The target is the ANR family transcriptional regulator from Yersinia intermedia (the sequence may be one domain of it).

Target sequence: MPESECDWWTSDYVALATQAAEKEQAGAWEEAFLQWDLAANSALLDMNRAWAQGRARFCRKRHAVLLRQAMYQQGRLHPVVM

Starting binder, a nanobody, numbered sequentially along the chain: EVQLVESGGGLVQPGGSLRLSCAASGYTVSDMNNGWYRQAPGKGREFVAAIYTTGRTLYADSVKGRFTISRDNSKNTVYLQMNSLRAEDTAVYYCAAWGFGPDRARYWGQGTQVTVSS

Co-folded model of the target and the binder:
Amino acid sequence: MPESECDWWTSDYVALATQAAEKEQAGAWEEAFLQWDLAANSALLDMNRAWAQGRARFCRKRHAVLLRQAMYQQGRLHPVVM
Amino acid sequence: EVQLVESGGGLVQPGGSLRLSCAASGYTVSDMNNGWYRQAPGKGREFVAAIYTTGRTLYADSVKGRFTISRDNSKNTVYLQMNSLRAEDTAVYYCAAWGFGPDRARYWGQGTQVTVSS
């Protein structure tokens, strides 16, 4: 493939990233995390890959926060002291 | 050294089935994310299916309900069961493995040809 290929018209990056963004906006953090990871894996441009990886990390952290909050409300986990 | 070797491709009639295998070496399949991509002539490589370290699976919309990704940790192998094949599924199928993180490694197999034709 030519080095100048743009992700938005020559790969499935845009479709995958669009789906990831929809899941993120819906608050489906685990699904969004995984969908952003798929987008990163399809990215041809380093800038798009880095963006998708950053979004994936953000969504993973959001998911972890919600899991800890749910466990805390069930009395199974105390808040982490920072 | 990580190596991924695909097998199981071939010529099949529409509506038929094939099972692709990806024999992995140099890592344990449960320790990395694994998946399948495909590339038809004149098109870019597109995502088909993934199985993550947690066991969670994701599929492209075009293959949902027809394809199933799985892994067998005892054989260190990832599978793609392809049912109800269509002409548009004709492509070279590539096994992939990748990790998380900013400098994540991505590995690709050599590909196996799947041809769906009457």

No binding measurements lie behind what follows: the structures and the effects of every mutation are computed predictions.

## Step 1: Y52N + R106F

The first step changes two binder loops: Y52N in CDR2 and R106F in CDR3. The pair is predicted to be very harmful, so the starting design stands. In that design, Tyr52 lies against the target's Leu34, Asp37 and Leu38 and hydrogen-bonds to Asp37 and to the backbone of Leu34. Arg106 hydrogen-bonds to the backbone of the target's Asn41, though it sits near Arg49, which is also positive. The model gives no reliable placement for the double mutant. Asparagine has no aromatic ring to cover the leucines, which may be part of the problem, but the two mutations can't be separated.

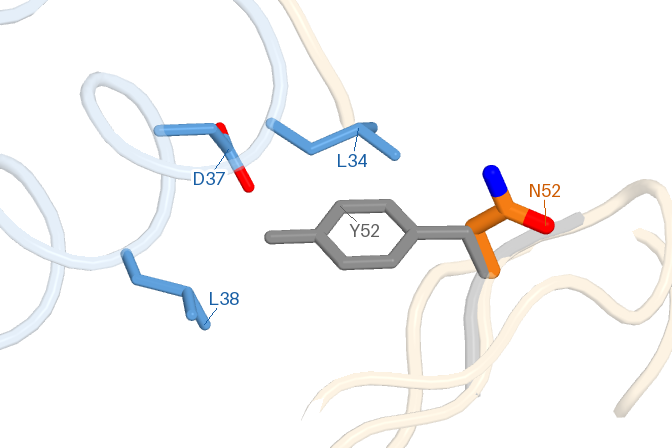
Close-up of Y52N laid onto the earlier design's pose, with the old side chain gray, the new one orange and the target's Leu34, Asp37 and Leu38 blue. These views use one predicted model apiece and draw its polar contacts as dashes; the text goes by what most predictions agree on, which may be fewer bonds.

## Step 2: R56D

This step makes a single mutation in CDR2, R56D, which reverses a charge. Predicted affinity falls sharply, and the starting design is kept. Arg56 forms a salt bridge with the target's Glu30 and rests on Leu34. With aspartate there, the binder has no dependable modelled position on the target. Glu30 and its neighbor Glu31 are both negative, so a negative side chain probably meets repulsion where the arginine met attraction.

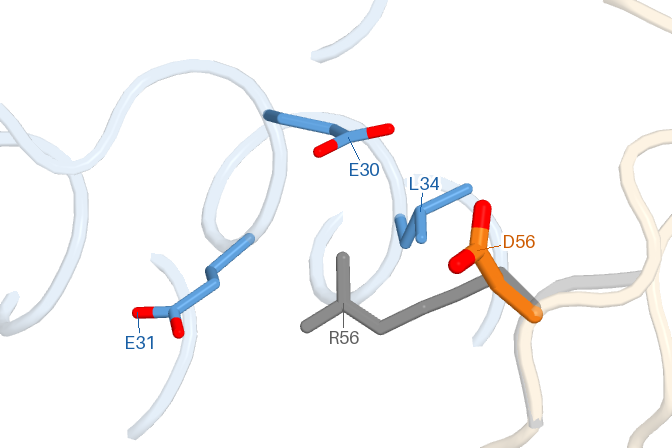
Close-up of R56D laid onto the earlier design's pose, with the target's Glu30, Glu31 and Leu34.

## Step 3: Y52F + F100E

Here Y52F removes only the hydroxyl of Tyr52, while F100E puts a charge into CDR3. The pair comes out behind in the prediction, by a plain margin, and is not carried forward. Phe100 had been packing against the target's Phe33 and Asp37, and Tyr52 had its two hydrogen bonds and its leucine contacts. The variant's pose is too uncertain to show what replaces them. A negative glutamate is a poor match for Phe33 and Asp37, a likely reason for some of the loss, though Y52F may contribute too.

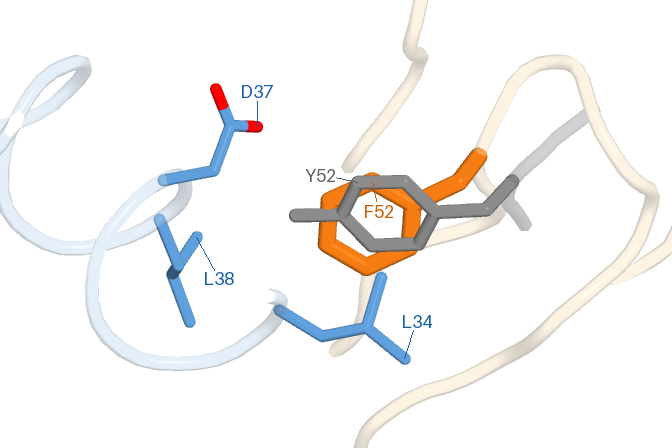
Close-up of Y52F, with the target's Leu34, Asp37 and Leu38.

## Step 4: F100W + P102S

Both mutations are in CDR3: F100W enlarges an aromatic side chain, and P102S swaps proline for a small polar residue. Predicted affinity rises plainly, and both mutations join the best design so far. Trp100 keeps the contacts with the target's Phe33 and Asp37 and adds Leu34. Position 102 touches Gln53 only lightly in either form, with Arg57 now also at its edge, and the binder's Tyr37 gains a hydrogen bond to Ser42. The larger aromatic surface plausibly helps, but P102S was not tested apart from it.

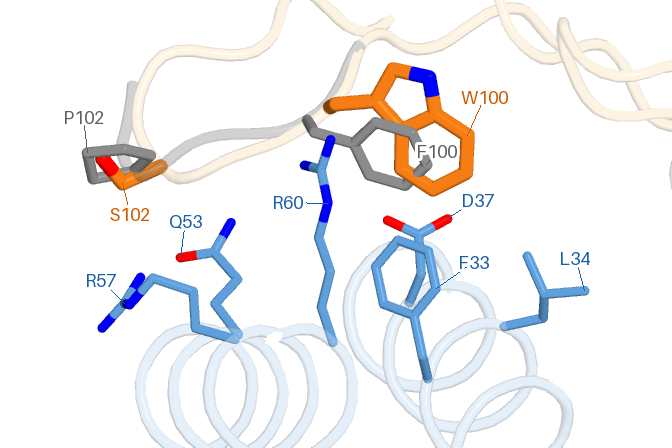
Close-up of F100W and P102S, with the target's Phe33, Leu34, Asp37, Gln53, Arg57 and Arg60.

## Step 5: G99T + R104S

Two more CDR3 mutations follow: G99T adds a branched side chain, and R104S removes a positive charge. Together they are predicted to be very harmful, and neither is kept. Gly99 has no steady contact with the target, whereas Arg104 forms a salt bridge with Asp37. The new arrangement can't be modelled reliably. Serine carries no charge and so can't replace that salt bridge, which may explain much of the fall, although G99T could also disturb the loop.

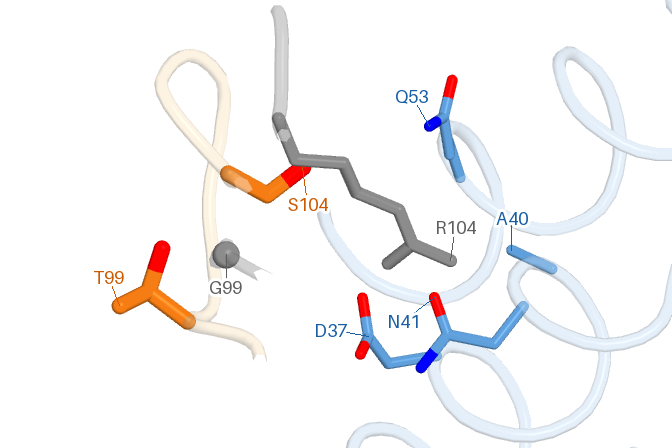
Close-up of R104S and G99T, with the target's Asp37, Ala40, Asn41 and Gln53.

## Step 6: R56T + D103G

This step returns to position 56 with R56T, and adds D103G in CDR3. The pair comes out plainly ahead in the prediction, and both mutations are carried forward. Thr56 gives up the salt bridge but still hydrogen-bonds to the target's Glu30 and rests on Leu34. Gly103 gains a backbone hydrogen bond to Arg49, where Asp103 had no steady contact. Elsewhere, Glu46 now packs on Asp12 and Asp61 hydrogen-bonds to Gln19, while Tyr37 loses its hydrogen bonds to Asn41 and Ser42. Glycine's lack of a side chain may let the loop come closer, but the gain belongs to the pair.

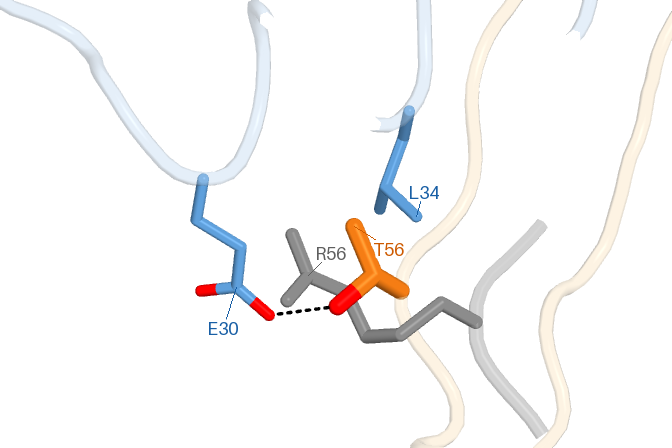
Close-up of R56T, with the target's Glu30 and Leu34.

## Step 7: A105S

A105S, a single CDR3 mutation, adds just one hydroxyl. Even so, predicted affinity decreases greatly, and alanine stays. Ala105 only grazes the target's Asn41, and Ser105 has no steady contact at all. The listed losses are elsewhere: Asp61 no longer bonds to Gln19, and Trp100 loses both its hydrogen bond to the backbone of Phe33 and its packing on Ala56, though it gains contact with Leu34. Serine's added polarity may suit this spot poorly, but the contacts at position 105 itself are too slight to account for so large a drop.

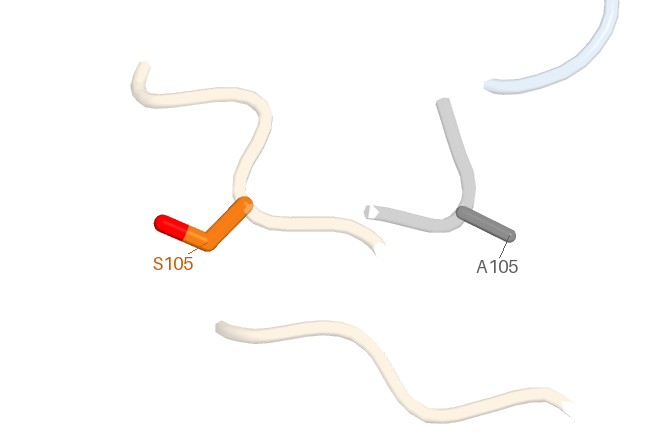
Close-up of A105S, with the old binder laid onto the new pose and no target residue close enough to be drawn.

## Step 8: W98F + G101L

In CDR3, W98F trims one aromatic residue to a smaller one, while G101L gives a glycine a bulky side chain. The pair falls far behind in the prediction and is dropped. Trp98 had hydrogen-bonded to the target's Asp37 and packed on Leu38; Phe98 keeps only the packing. Leu101 retains the backbone hydrogen bonds to Asp37 and Gln53 and even adds contacts with Phe33 and Arg57. Meanwhile, Tyr52 loses its contacts with Asp37. Phenylalanine has no polar group with which to restore the bond to Asp37, a probable cost, though the leucine may share the blame.

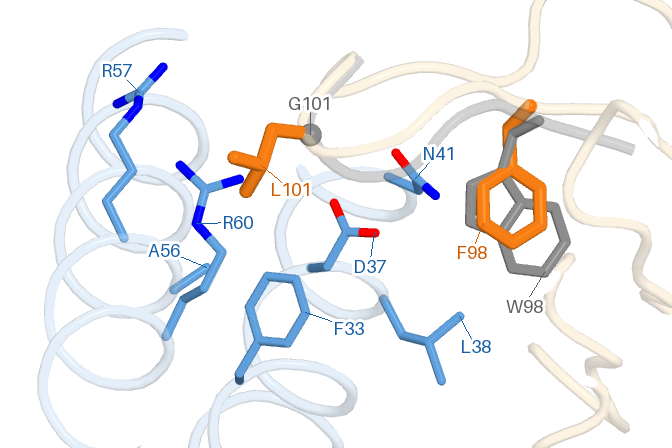
Close-up of G101L and W98F, with the target's Phe33, Asp37, Leu38, Asn41, Ala56, Arg57 and Arg60.

## Step 9: Y52K + S102N

Y52K replaces the CDR2 tyrosine with a positive, flexible chain, and S102N enlarges a polar CDR3 residue. Together they are predicted to be very harmful, so Tyr52 and Ser102 remain. Ser102 only skims Asp37, Asn41 and Gln53, while Tyr52 has the fuller set of contacts with Leu34, Asp37 and Leu38. No trustworthy pose emerges for the variant. Lysine could in principle attract Asp37, but it lacks the aromatic face that covers the leucines, which may matter more.

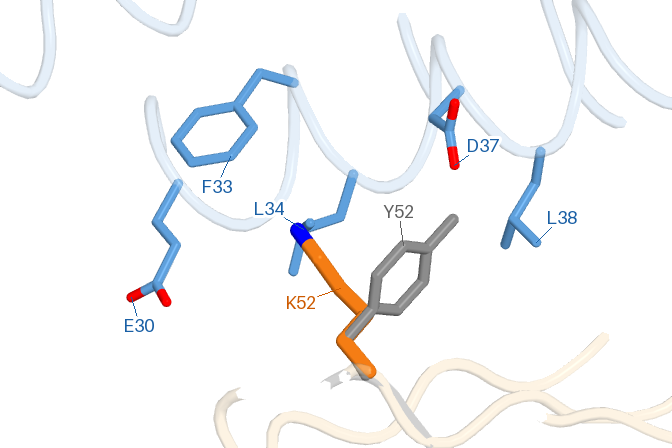
Close-up of Y52K laid onto the earlier design's pose, with the target's Glu30, Phe33, Leu34, Asp37 and Leu38.

## Step 10: Y52H + G99P

This time Y52H puts a smaller, more polar ring in CDR2, and G99P puts a rigid residue in CDR3. Predicted affinity falls by a large amount, and the best design so far is unchanged. His52 still packs on the target's Leu34 but loses Leu38, Asp37 and both hydrogen bonds. New hydrogen bonds from Asn33 to Asp37 and from the backbone of Ala105 to Asn41 don't make up for this. Histidine's smaller ring probably covers less of the surface, while proline may strain the loop; the pairing leaves their shares unknown.

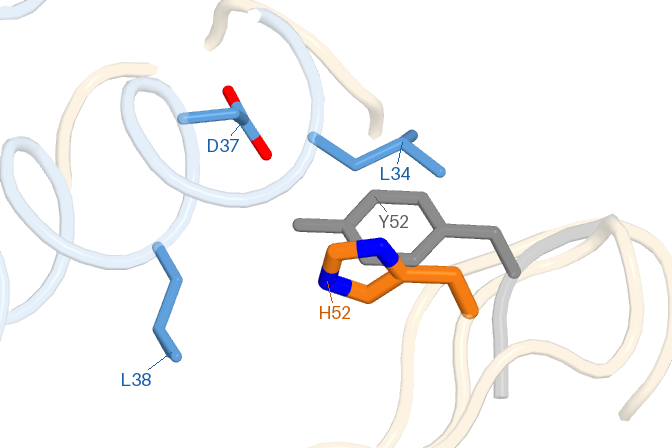
Close-up of Y52H, with the target's Leu34, Asp37 and Leu38.

## Step 11: Y52F

Y52F now appears alone, removing one hydroxyl from the CDR2 tyrosine. On its own it is predicted to be very harmful, and the tyrosine is retained. Phe52 keeps its packing on the target's Leu34 but loses both hydrogen bonds and the contacts with Asp37 and Leu38. Asn33 picks up a hydrogen bond to Asp37, and Tyr37 one to Asn41, without rescuing the design. Since the aromatic ring is still there, the missing hydroxyl is the likely source of the loss.

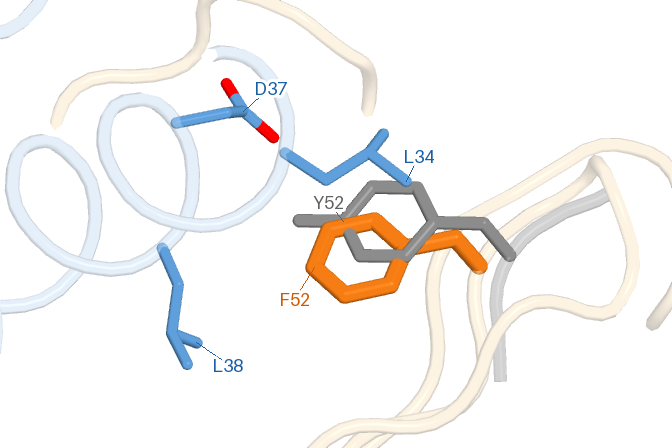
Close-up of Y52F, with the target's Leu34, Asp37 and Leu38.

## Step 12: G103R

G103R places a long, positive side chain at the CDR3 glycine brought in earlier. It comes out far behind in the prediction, and Gly103 stays. The glycine's backbone hydrogen bond to the target's Arg49 disappears, Arg103 finds no steady contact of its own, and the whole binder shifts. Glu46 also loses its packing on Asp12. A bulky side chain probably can't fit where glycine lets the loop sit close, and a positive charge near Arg49 would not help.

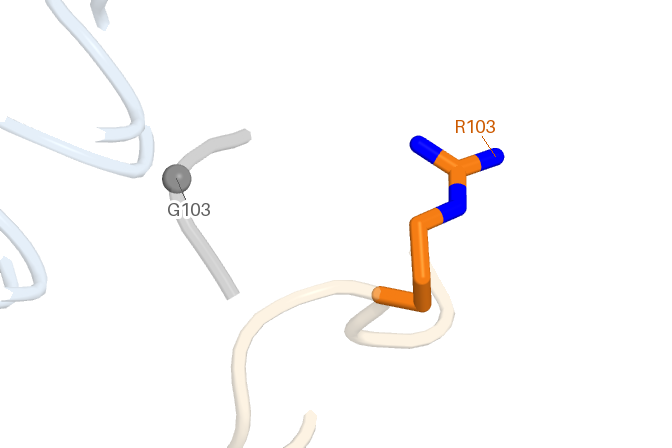
Close-up of G103R, with the old binder laid onto the new pose and no target residue close enough to be drawn.

## Step 13: Y59T

At the end of CDR2, Y59T exchanges a large aromatic residue for a small polar one. Predicted affinity decreases, plainly but not drastically, and the mutation is left out. Tyr59 makes only passing contact with the target's Gln19, and Thr59 makes none that lasts. Trp98 gains packing on Asn41, while Trp100 loses its hydrogen bond to the backbone of Phe33. Losing the tyrosine's bulk may matter indirectly, but the direct contacts don't explain the result.

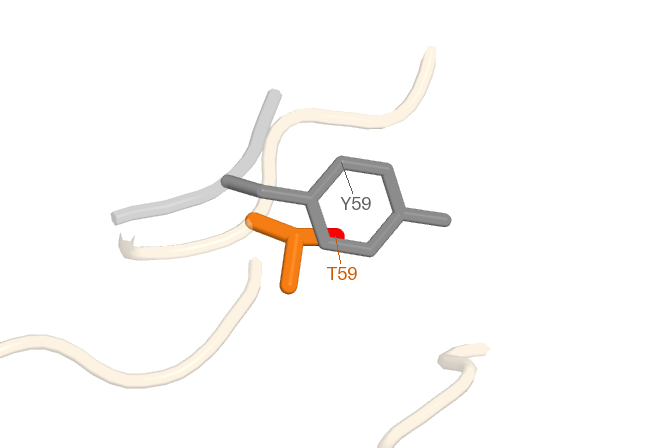
Close-up of Y59T, with no target residue close enough to be drawn.

## Step 14: L58N + R104H

L58N makes a greasy CDR2 position polar, and R104H changes a CDR3 arginine to histidine. The two together are predicted to be very harmful and are not adopted. Leu58 packs on the target's Leu34 and Leu38, while Arg104 now contributes a backbone hydrogen bond to Asn41. The variant's placement is too uncertain to compare contacts. Polar asparagine is a poor partner for two leucines, a likely part of the loss, with the contribution of R104H unresolved.

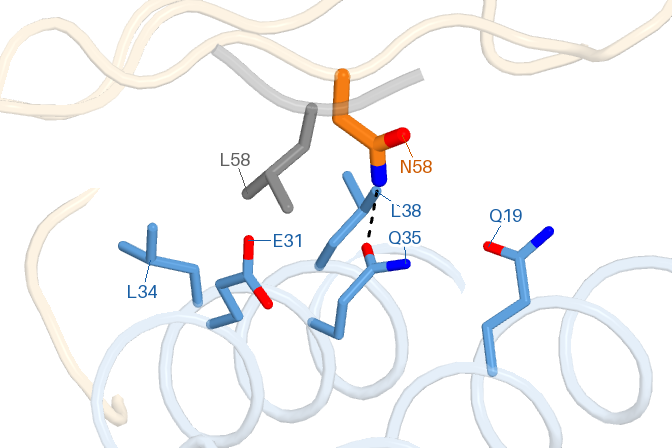
Close-up of L58N, with the target's Gln19, Glu31, Leu34, Gln35 and Leu38.

## Step 15: Y52W

Y52W tests a larger aromatic residue at the CDR2 tyrosine. Predicted affinity falls steeply, and Tyr52 is kept. Trp52 still packs on the target's Leu34 and Leu38 and hydrogen-bonds to Asp37, but the bond to the backbone of Leu34 is gone. The binder shifts as well, and Leu58 loses its packing on both leucines. Tryptophan is probably too big for this spot, displacing neighbors that were already well placed.

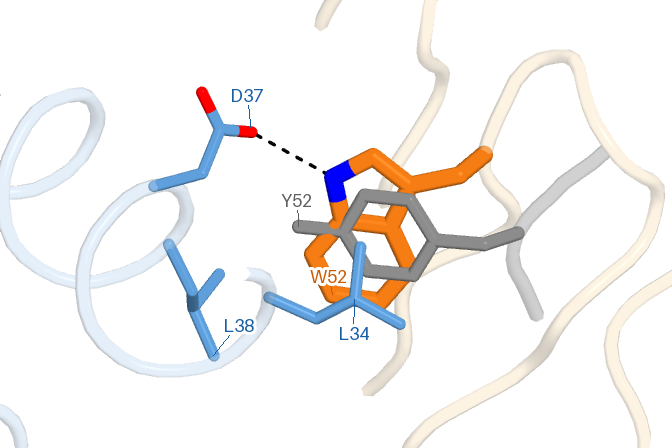
Close-up of Y52W, with the target's Leu34, Asp37 and Leu38.

## Step 16: W98L

W98L, alone in CDR3, replaces an aromatic residue with a smaller aliphatic one. It is predicted to be very harmful, so the tryptophan remains. Trp98 hydrogen-bonds to the target's Asp37 and packs on Leu38; the leucine variant has no pose firm enough to read. Leucine is greasy but can't form a side-chain hydrogen bond, so the link to Asp37 would be lost.

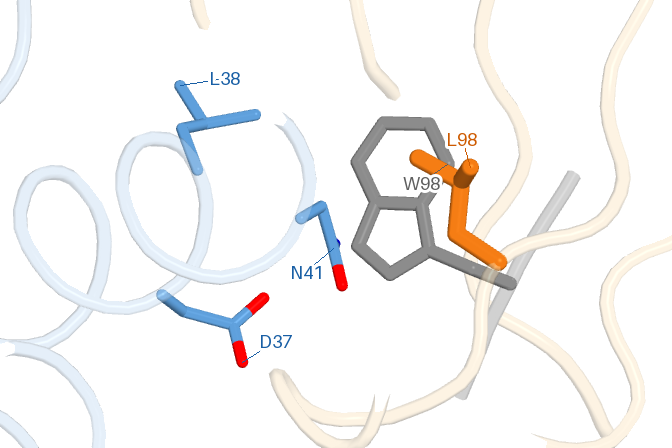
Close-up of W98L, with the target's Asp37, Leu38 and Asn41.

## Step 17: L58E + W98Y

L58E brings a negative charge into CDR2, and W98Y keeps an aromatic, polar-tipped residue in CDR3. The pair lands far behind in the prediction, and both original residues stay. Leu58 had packed on the target's Leu34 and Leu38, and Trp98 had its contacts with Asp37 and Leu38. The variant can't be placed with confidence. A charged glutamate is ill suited to the leucines, and Glu31 nearby is also negative; how much W98Y adds can't be told.

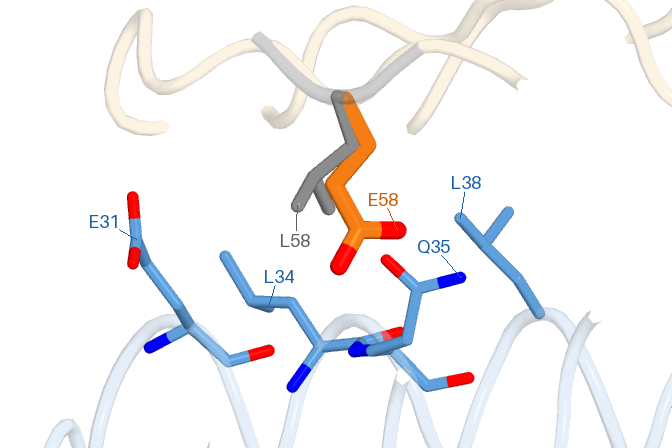
Close-up of L58E laid onto the earlier design's pose, with the target's Glu31, Leu34, Gln35 and Leu38.

## Step 18: G103P + R104Y

Two neighboring CDR3 residues change: G103P adds rigidity, and R104Y trades a charge for an aromatic ring. Predicted affinity drops heavily, and neither mutation is retained. Pro103 loses the backbone hydrogen bond to the target's Arg49. Tyr104 packs on Arg49 but gives up the backbone hydrogen bond to Asn41, and the binder shifts. Proline's stiffness probably disturbs this closely fitted stretch, though R104Y may do so too.

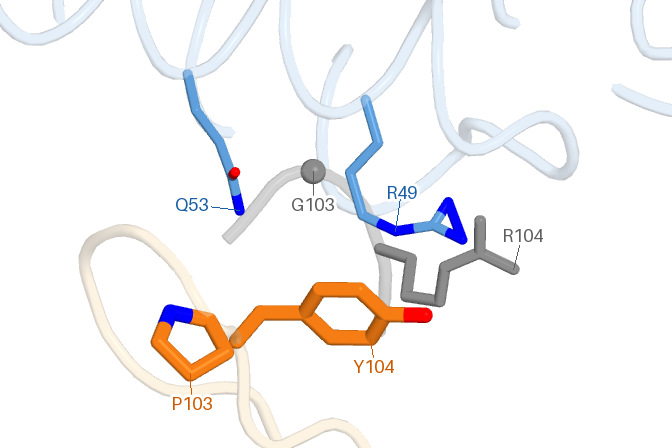
Close-up of R104Y and G103P, with the old binder laid onto the new pose and the target's Arg49 and Gln53.

## Step 19: A105V

A105V makes a small CDR3 residue somewhat larger while keeping it nonpolar. It is predicted to be helpful, by a plain margin, and becomes part of the best design so far. Val105 grazes the target's Asn41 just as Ala105 did, so the contacts don't explain the gain. Greater nonpolar bulk may steady the loop, but that is only a guess.

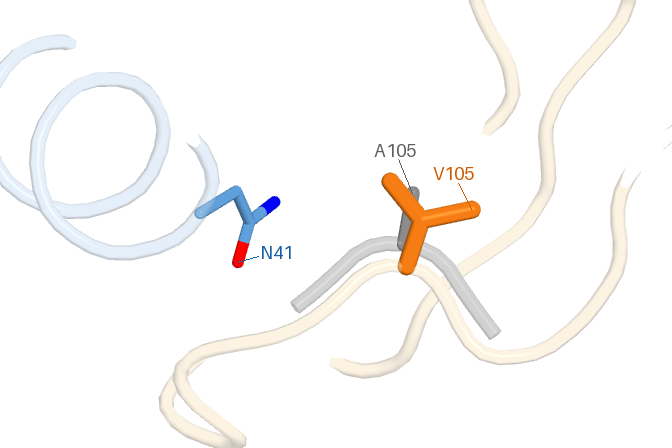
Close-up of A105V, with the target's Asn41.

## The best design and what this target wants

The best design overall carries R56T, F100W, P102S, D103G and A105V, and its predicted affinity is far above that of the starting design.

Final binder sequence: EVQLVESGGGLVQPGGSLRLSCAASGYTVSDMNNGWYRQAPGKGREFVAAIYTTGTTLYADSVKGRFTISRDNSKNTVYLQMNSLRAEDTAVYYCAAWGWGSGRVRYWGQGTQVTVSS

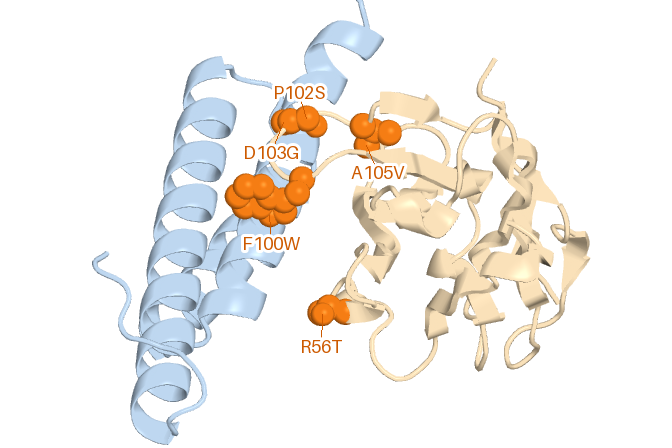
The whole final complex, with the target pale blue, the binder pale orange and the side chains that differ from the start shown as orange spheres.

The predictions favor a binder that covers the target's Leu34 and Leu38 while satisfying Asp37 between them. Tyr52 does both, and every replacement tried there falls behind. Phenylalanine and tryptophan do so as single mutations, which argues for a tyrosine-sized ring with its hydroxyl. Trp98 looks similarly demanding: leucine fails alone, and phenylalanine and tyrosine fail in pairs. Position 58 appears to want a greasy side chain, since asparagine and glutamate both lose, though each came with a second mutation.

Position 100 suits a large aromatic residue against Phe33, and a negative charge there looks unwise; both observations come from paired mutations. Near Glu30, position 56 should avoid a negative charge, while a small polar threonine works in the company of D103G. Glycine is favored at 103, where arginine alone and proline in a pair both lose. Position 105 favors nonpolar valine over alanine, and serine is poor, for reasons the contacts leave open.

Positions 99 and 104 are best left alone for now, because every change there came in a losing pair. Tyr59 is also worth keeping, despite its slight contact with the target.